Designing a minibinder against a DinB family protein

This site asks a binder to satisfy several kinds of chemistry at once. Aromatic side chains offer surface to bury, but nearby lie histidines, threonines and charged groups, which are costly to strip of water unless they find new partners. The target is a DinB family protein from Bacillus tianshenii, and the binder is a helical protein of 65 residues. All structures here are computed, so every effect on binding is a prediction rather than a measurement.

Target sequence: MNKSEIIQHHQTFMNFARSLDGLSESQWRAPISHEKWTVAEVIGHLIPWDEFVLHKRIPYFLTGETLPAAPNPNVVNELGARDARMEEKDVTISRFLSTRRQLMEEIEQIEEHYWEQEITIGTTTINLFDYFVDLARHDGHHAAQIKALL

Starting binder: MVDFSKLSPEEIRALFNKARKDGEEFFSLAEQYADYFGVDEEVAEQIFMFGADDAFYAIVEAKNQ

The predicted pose of the binder on its target:
Amino acid sequence: MNKSEIIQHHQTFMNFARSLDGLSESQWRAPISHEKWTVAEVIGHLIPWDEFVLHKRIPYFLTGETLPAAPNPNVVNELGARDARMEEKDVTISRFLSTRRQLMEEIEQIEEHYWEQEITIGTTTINLFDYFVDLARHDGHHAAQIKALL
Amino acid sequence: MVDFSKLSPEEIRALFNKARKDGEEFFSLAEQYADYFGVDEEVAEQIFMFGADDAFYAIVEAKNQ
Repeated sequence: MNKSEIIQHHQTFMNFARSLDGLSESQWRAPISHEKWTVAEVIGHLIPWDEFVLHKRIPYFLTGETLPAAPNPNVVNELGARDARMEEKDVTISRFLSTRRQLMEEIEQIEEHYWEQEITIGTTTINLFDYFVDLARHDGHHAAQIKALL
Repeated sequence: MVDFSKLSPEEIRALFNKARKDGEEFFSLAEQYADYFGVDEEVAEQIFMFGADDAFYAIVEAKNQ
């Protein structure tokens, strides 16, 4: 997956999320499988992770500064999931689209030479293509879970 | 099927780094990790996607206690 394909992924995934506005409340609040998050919580948990990537990863990739430690995933996940449980469907979708649009705009502005430079996250060394491909695959994984429900 | 009981933390991380190039293998490995260590699959995925080393070592150390 190249930069153009990564950008296309985000546009496609935002269109998918926008389409979820057509779900009934019972569909929006349905678990994706037994004892798992609801559709709302799946979308909601992405928001604080996108904010983390937007503010605590991308700027540091570009400057070569030491990357901030990743937060505890349980804490971030519950923050996003809890907010989605407490919000109306259209509010959660709008917040996701707003944050993801900002993320896509920042990715578009990343100059070509940064994309193959190695970065170190914890003890793992990857490049920006690998980093954003992982995020895109994670989105696709969740999209498949939601589609299987519907 | 990976036998995590026979792997060091570094060997586990190397498996995920190798699997990162193949999304199906990555998610399968994350599921196996989550089952073995008793954590949520989403958390397992996020540890390796975002490099949450503190959470990774805490999970591995807790299992060995």

Each candidate mutates the working design, the best binder so far. Mutations always refer to the binder.

Candidate E42I+F50Y+D53F is predicted to bind much worse than the start. In the binder's third helix, E42 originally hydrogen-bonds to target H45, H138 and H142, while F50 rests against target W49, F52 and L135. D53, in the fourth helix, bonds to the backbone of target T123. Replacing both acids with nonpolar groups removes their ability to make such bonds, but the model finds no reliable placement for this candidate, so the cause stays open.

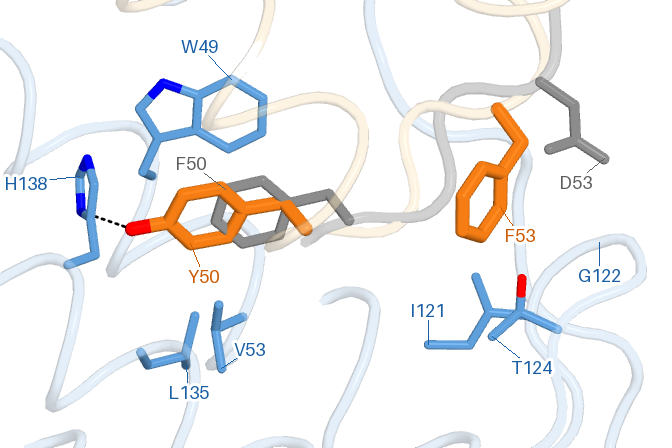
F50Y and D53F with target W49, I121, T124 and L135; old side chains are gray, new ones orange and target residues blue. Only one of the repeated predictions is pictured each time, with dashes for its possible hydrogen bonds; the text goes by what most predictions agree on, which may be fewer bonds.

N17D, in the first helix, is predicted to leave binding about the same. Aspartate resembles asparagine in shape and keeps the hydrogen bond to target T124, adding some packing against it. A threonine hydroxyl can partner either residue. The start remains the working design.

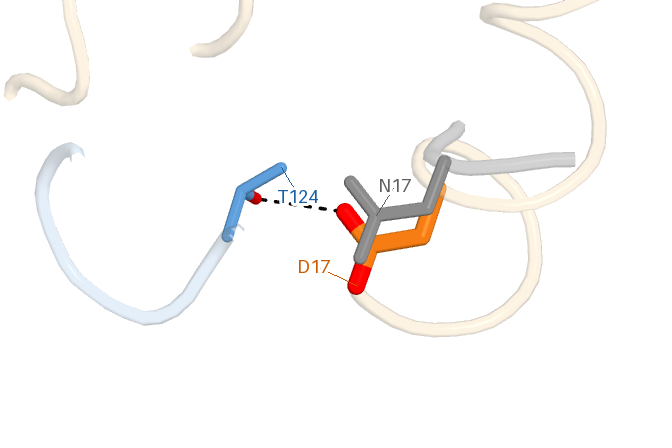
N17D beside target T124.

E45Q, in the third helix, is predicted to boost binding. Both side chains only graze target H138 and H141, so the contacts do not explain the gain. Perhaps a neutral amide costs less to hold at the interface than a carboxylate, especially one turn from the binder's acidic E41 and E42. Q45 enters the working design.

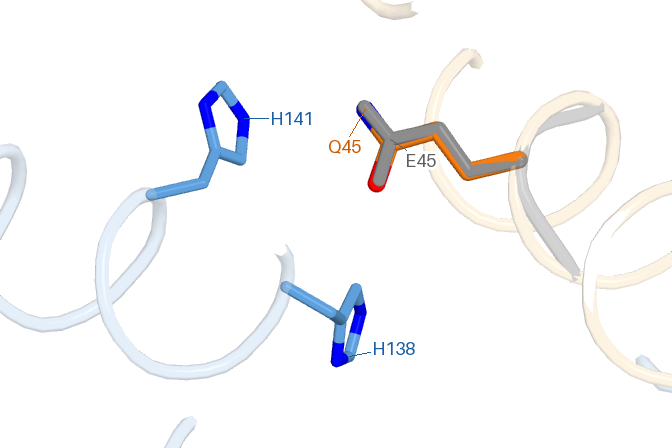
E45Q with target H138 and H141.

With S8T+M49I+D53Y, the binder is predicted to bind worse. Loop position 8 has no lasting contact either way. M49, in the third helix, spans target D134, L135 and H138, whereas the shorter, branched isoleucine reaches only H138. Y53 trades the backbone bond to target T123 for a bond to T124. Lost reach at position 49 is a plausible cause, though it is not tested alone.

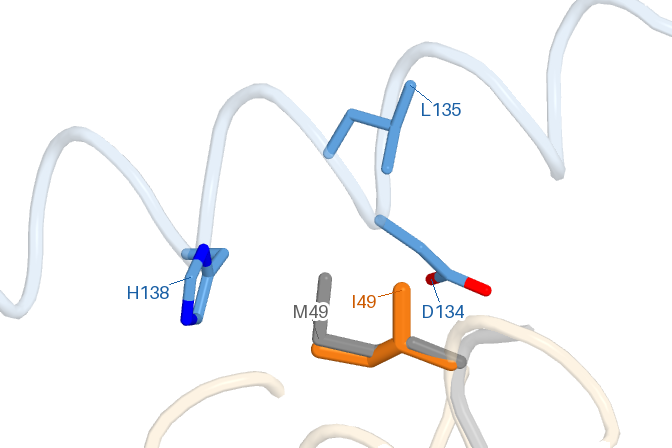
M49I with target D134, L135 and H138.

F27I+E41L+Q46L is also predicted to diminish binding. F27, in the second helix, lies against target R137 and H141, and isoleucine loses both contacts. In the third helix, L41 gives up the salt bridge to target K36. L46 still packs against target W49 and P73 and adds H138, but cannot make glutamine's hydrogen bond to N77. Any of these losses could contribute.

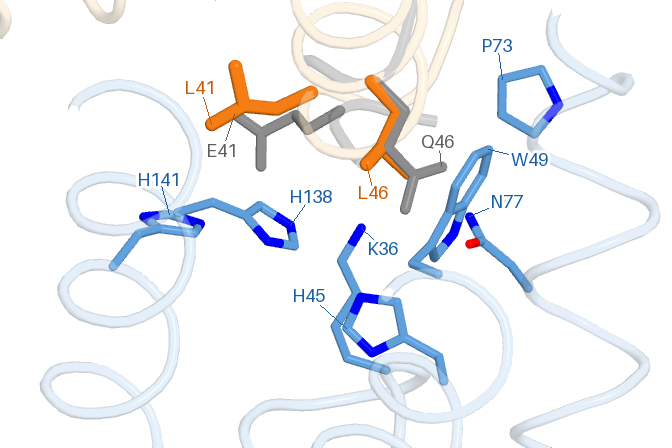
Q46L and E41L with target K36, W49, P73, N77 and H138.

For D40N+F50I, the prediction is much worse binding. Loop residue 40 loses only a faint contact with target N74. I50 keeps the packing on target W49 and the backbone bond to R57, but exchanges F52 and L135 for A70. Binder A52 also leaves target P73, suggesting that the branched side chain seats this region differently.

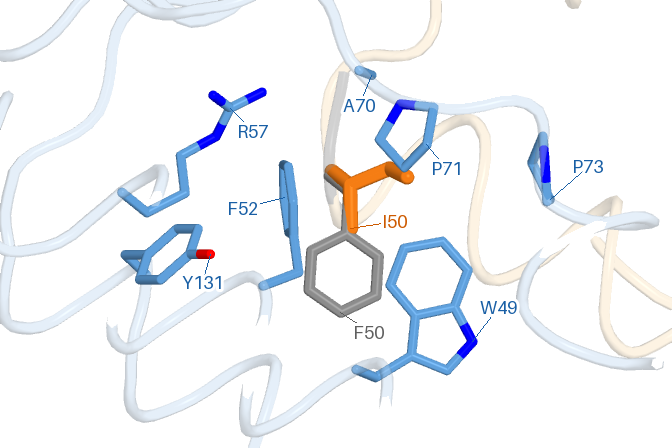
F50I with target W49, F52, R57, A70 and P73.

On its own, E42F is predicted to bind worse. The ring packs against target W37, V42, H142 and Q145, but cannot reproduce glutamate's hydrogen bonds to the histidines. Farther away, binder D53 loses hold of target G122 and T123. The new packing apparently fails to repay these losses.

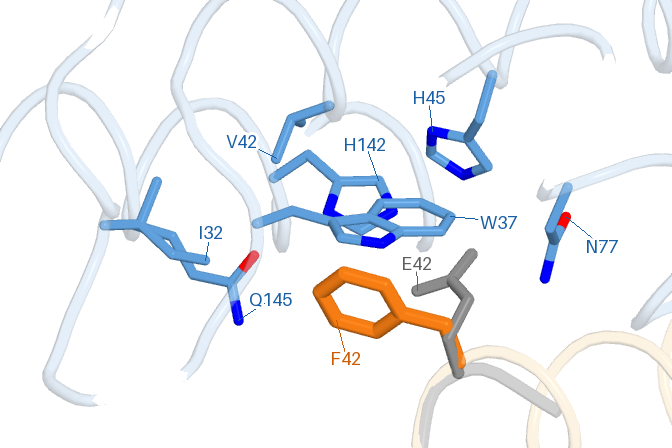
E42F with target W37, V42, H45, H142 and Q145.

N17D returns, now alongside Q45, and again is predicted to make little difference to binding. Here asparagine only brushes target T124, while aspartate hydrogen-bonds to it. An exposed bond may gain little over the bonds to water that it replaces. The working design keeps N17.

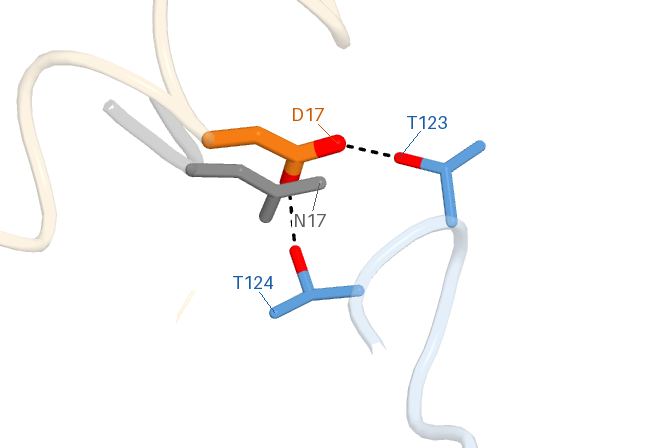
N17D with target T123 and T124.

F27D+F50I is predicted to diminish binding sharply. Aspartate lacks the broad face that F27 presents to target R137 and H141, and retains only a slight touch on H141. I50 again exchanges target F52 and L135 for A70. Both candidates containing I50 fare badly, which casts suspicion on it, although each carries another mutation.

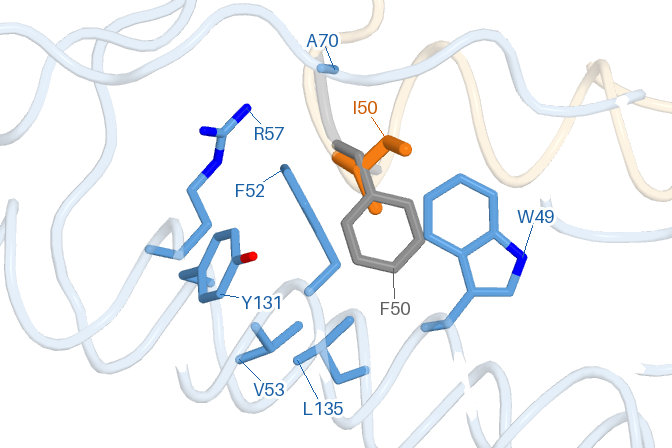
F50I with target W49, F52, A70 and L135.

Candidate F50A+D53S is predicted to bind much better. A50 keeps target W49 and the backbone bond to R57 while giving up F52 and L135, and S53 loses the bond to T123. Elsewhere, binder R20 gains packing on target T124, F27 on H138, and V43 on N74, although E42 loses its bonds to H45 and H138. Smaller side chains may let the whole binder settle more comfortably, but the credit cannot be divided between them. Both mutations are carried forward.

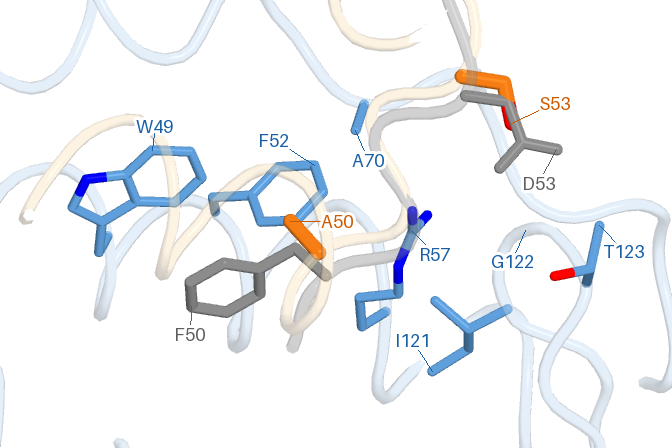
F50A and D53S with target W49, F52, R57, G122 and T123.

R20K, in the loop after the first helix, is predicted to bind much worse. Lysine preserves the salt bridge to target D134 and the backbone bond to R137, but loses the packing on T124. The binder shifts, and its R13 and N17 lose contacts with target T123 and T124, even as E42 regains histidine bonds. Charge alone seems insufficient: arginine's longer reach and flat end may help position the first helix.

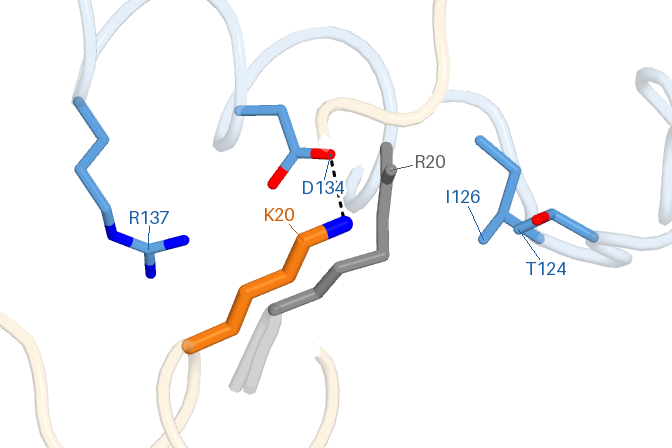
R20K with target T124, I126, D134 and R137.

A large drop in binding is predicted for R13M+I47V+G51A. In the first helix, methionine loses arginine's hydrogen bond and packing with target T123. Position 47, in the third helix, stays marginal beside target P73. Loop residue A51 gains packing on target Y131 and a backbone bond to R57, but binder N17 and R20 lose their packing on T124. Loosening along the threonines may outweigh the local gain.

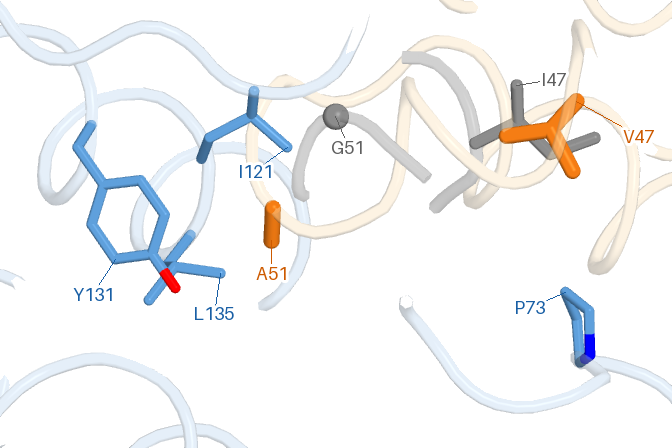
G51A and I47V with target P73, I121, Y131 and L135, with the old binder laid onto the new pose.

R20Y+I47Y is likewise predicted to bind much worse. Tyrosine cannot form R20's salt bridge to target D134, and at position 47 it adds bulk where isoleucine only skims target P73. The modelled placement is too uncertain to show whether either matters.

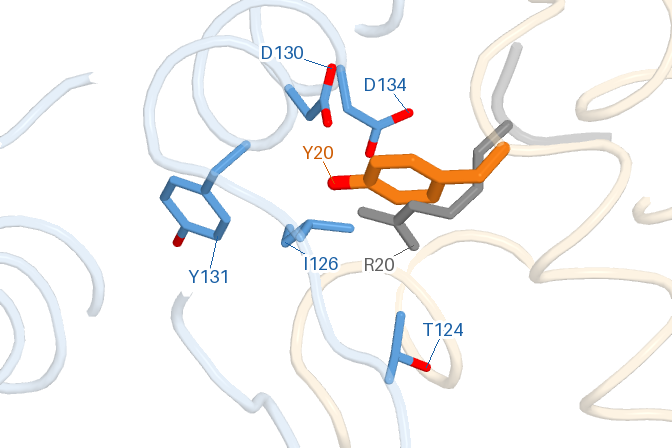
R20Y with target T124, I126, D130 and D134.

K21P+D22R+S53D is predicted to boost binding. In the loop, P21 packs against target R137, replacing K21's backbone bond, and proline may also stiffen the chain. D22 hardly engages the target, whereas R22 meets target D134 with packing, a backbone bond and a salt bridge. Binder N17 gains bonds to target T123, and R20 moves from T124 to I126. The restored D53, like serine, only grazes target G122. Placing a positive charge by D134 is an attractive explanation, though not an isolated one. All three mutations join the working design.

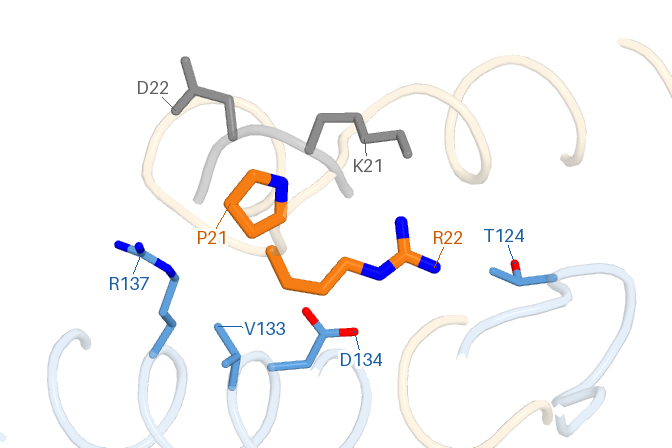
D22R and K21P with target T124, V133, D134 and R137, with the old binder laid onto the new pose.

The charge reversal R13E is predicted to diminish binding greatly. Glutamate hydrogen-bonds to target T123 where arginine packs against it, but binder N17 loses its bonds to T123 and R20 leaves target I126. Together with the M13 candidate, this suggests that arginine helps hold the first helix in place.

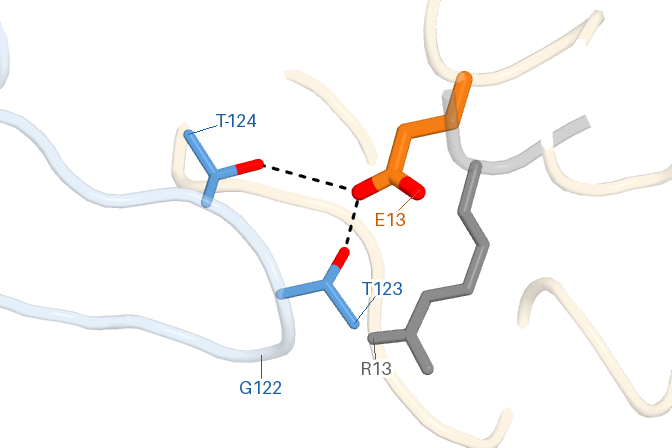
R13E with target G122, T123 and T124.

With Q46M, worse binding is predicted. Methionine keeps glutamine's packing on target W49 and P73 and adds H138, so the local contacts do not explain the decline. Binder N17 loses its bonds to target T123 while R13 gains one, which may reflect a subtle change in seating.

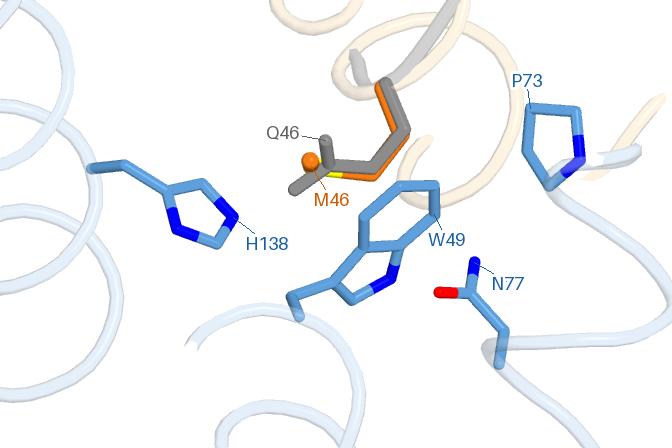
Q46M with target W49, P73, N77 and H138.

E41A+Q46T is predicted to bind much worse. Alanine removes the salt bridge to target K36. Threonine still touches target W49 and P73, but neighboring binder V43 loses P73. The missing charge pair and a short, branched residue within the helix could both contribute.

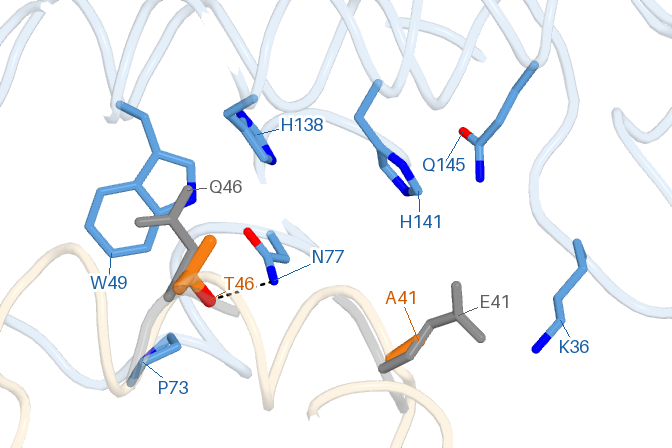
Q46T and E41A with target K36, W49, P73 and H138.

The best design overall carries K21P+D22R+E45Q+F50A, with position 53 back at its original aspartate. It is predicted to bind much better than the start, and its interface is modelled with confidence. In this complex, binder Q45 hydrogen-bonds to target H138 and H141, while E42 packs on target W37 and makes a backbone bond to N77.

Final binder: MVDFSKLSPEEIRALFNKARPRGEEFFSLAEQYADYFGVDEEVAQQIFMAGADDAFYAIVEAKNQ

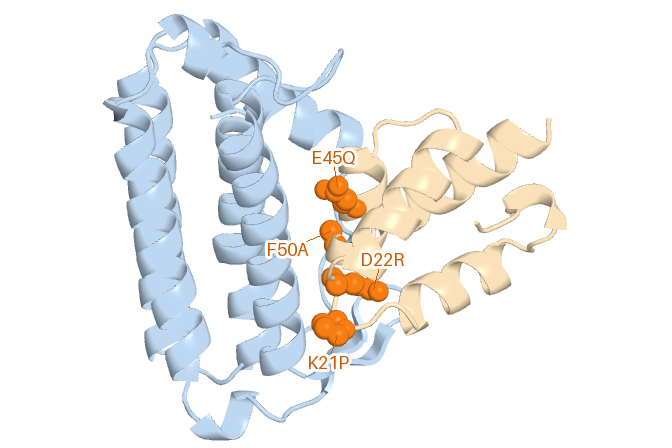
The whole final complex, with the target pale blue, the binder pale orange and side chains that differ from the start as orange spheres.

The predictions favor a binder that holds several parts of this target together. Along target T123, T124 and I126 and the nearby D134, they favor arginines at binder positions 13 and 20, with asparagine or aspartate at 17 in the settings tested. P21 and R22, tested only within a group, fit against target R137 and D134. Beside the histidines, the predictions favor neutral Q45 over glutamate, and E42 over phenylalanine. Around target W49 and P73, they favor Q46 and, with less certainty, a small alanine at 50. The aromatic F27, the acidic E41 facing target K36 and the long, flexible M49 also appear worth keeping, though each is replaced only in combination.

The changes to avoid, according to these models, are lysine at 20, an acid at 13, nonpolar replacements at 46 and probably isoleucine at 50. Added packing or an extra hydrogen bond deserves caution whenever it comes with lost contacts along the target's threonines.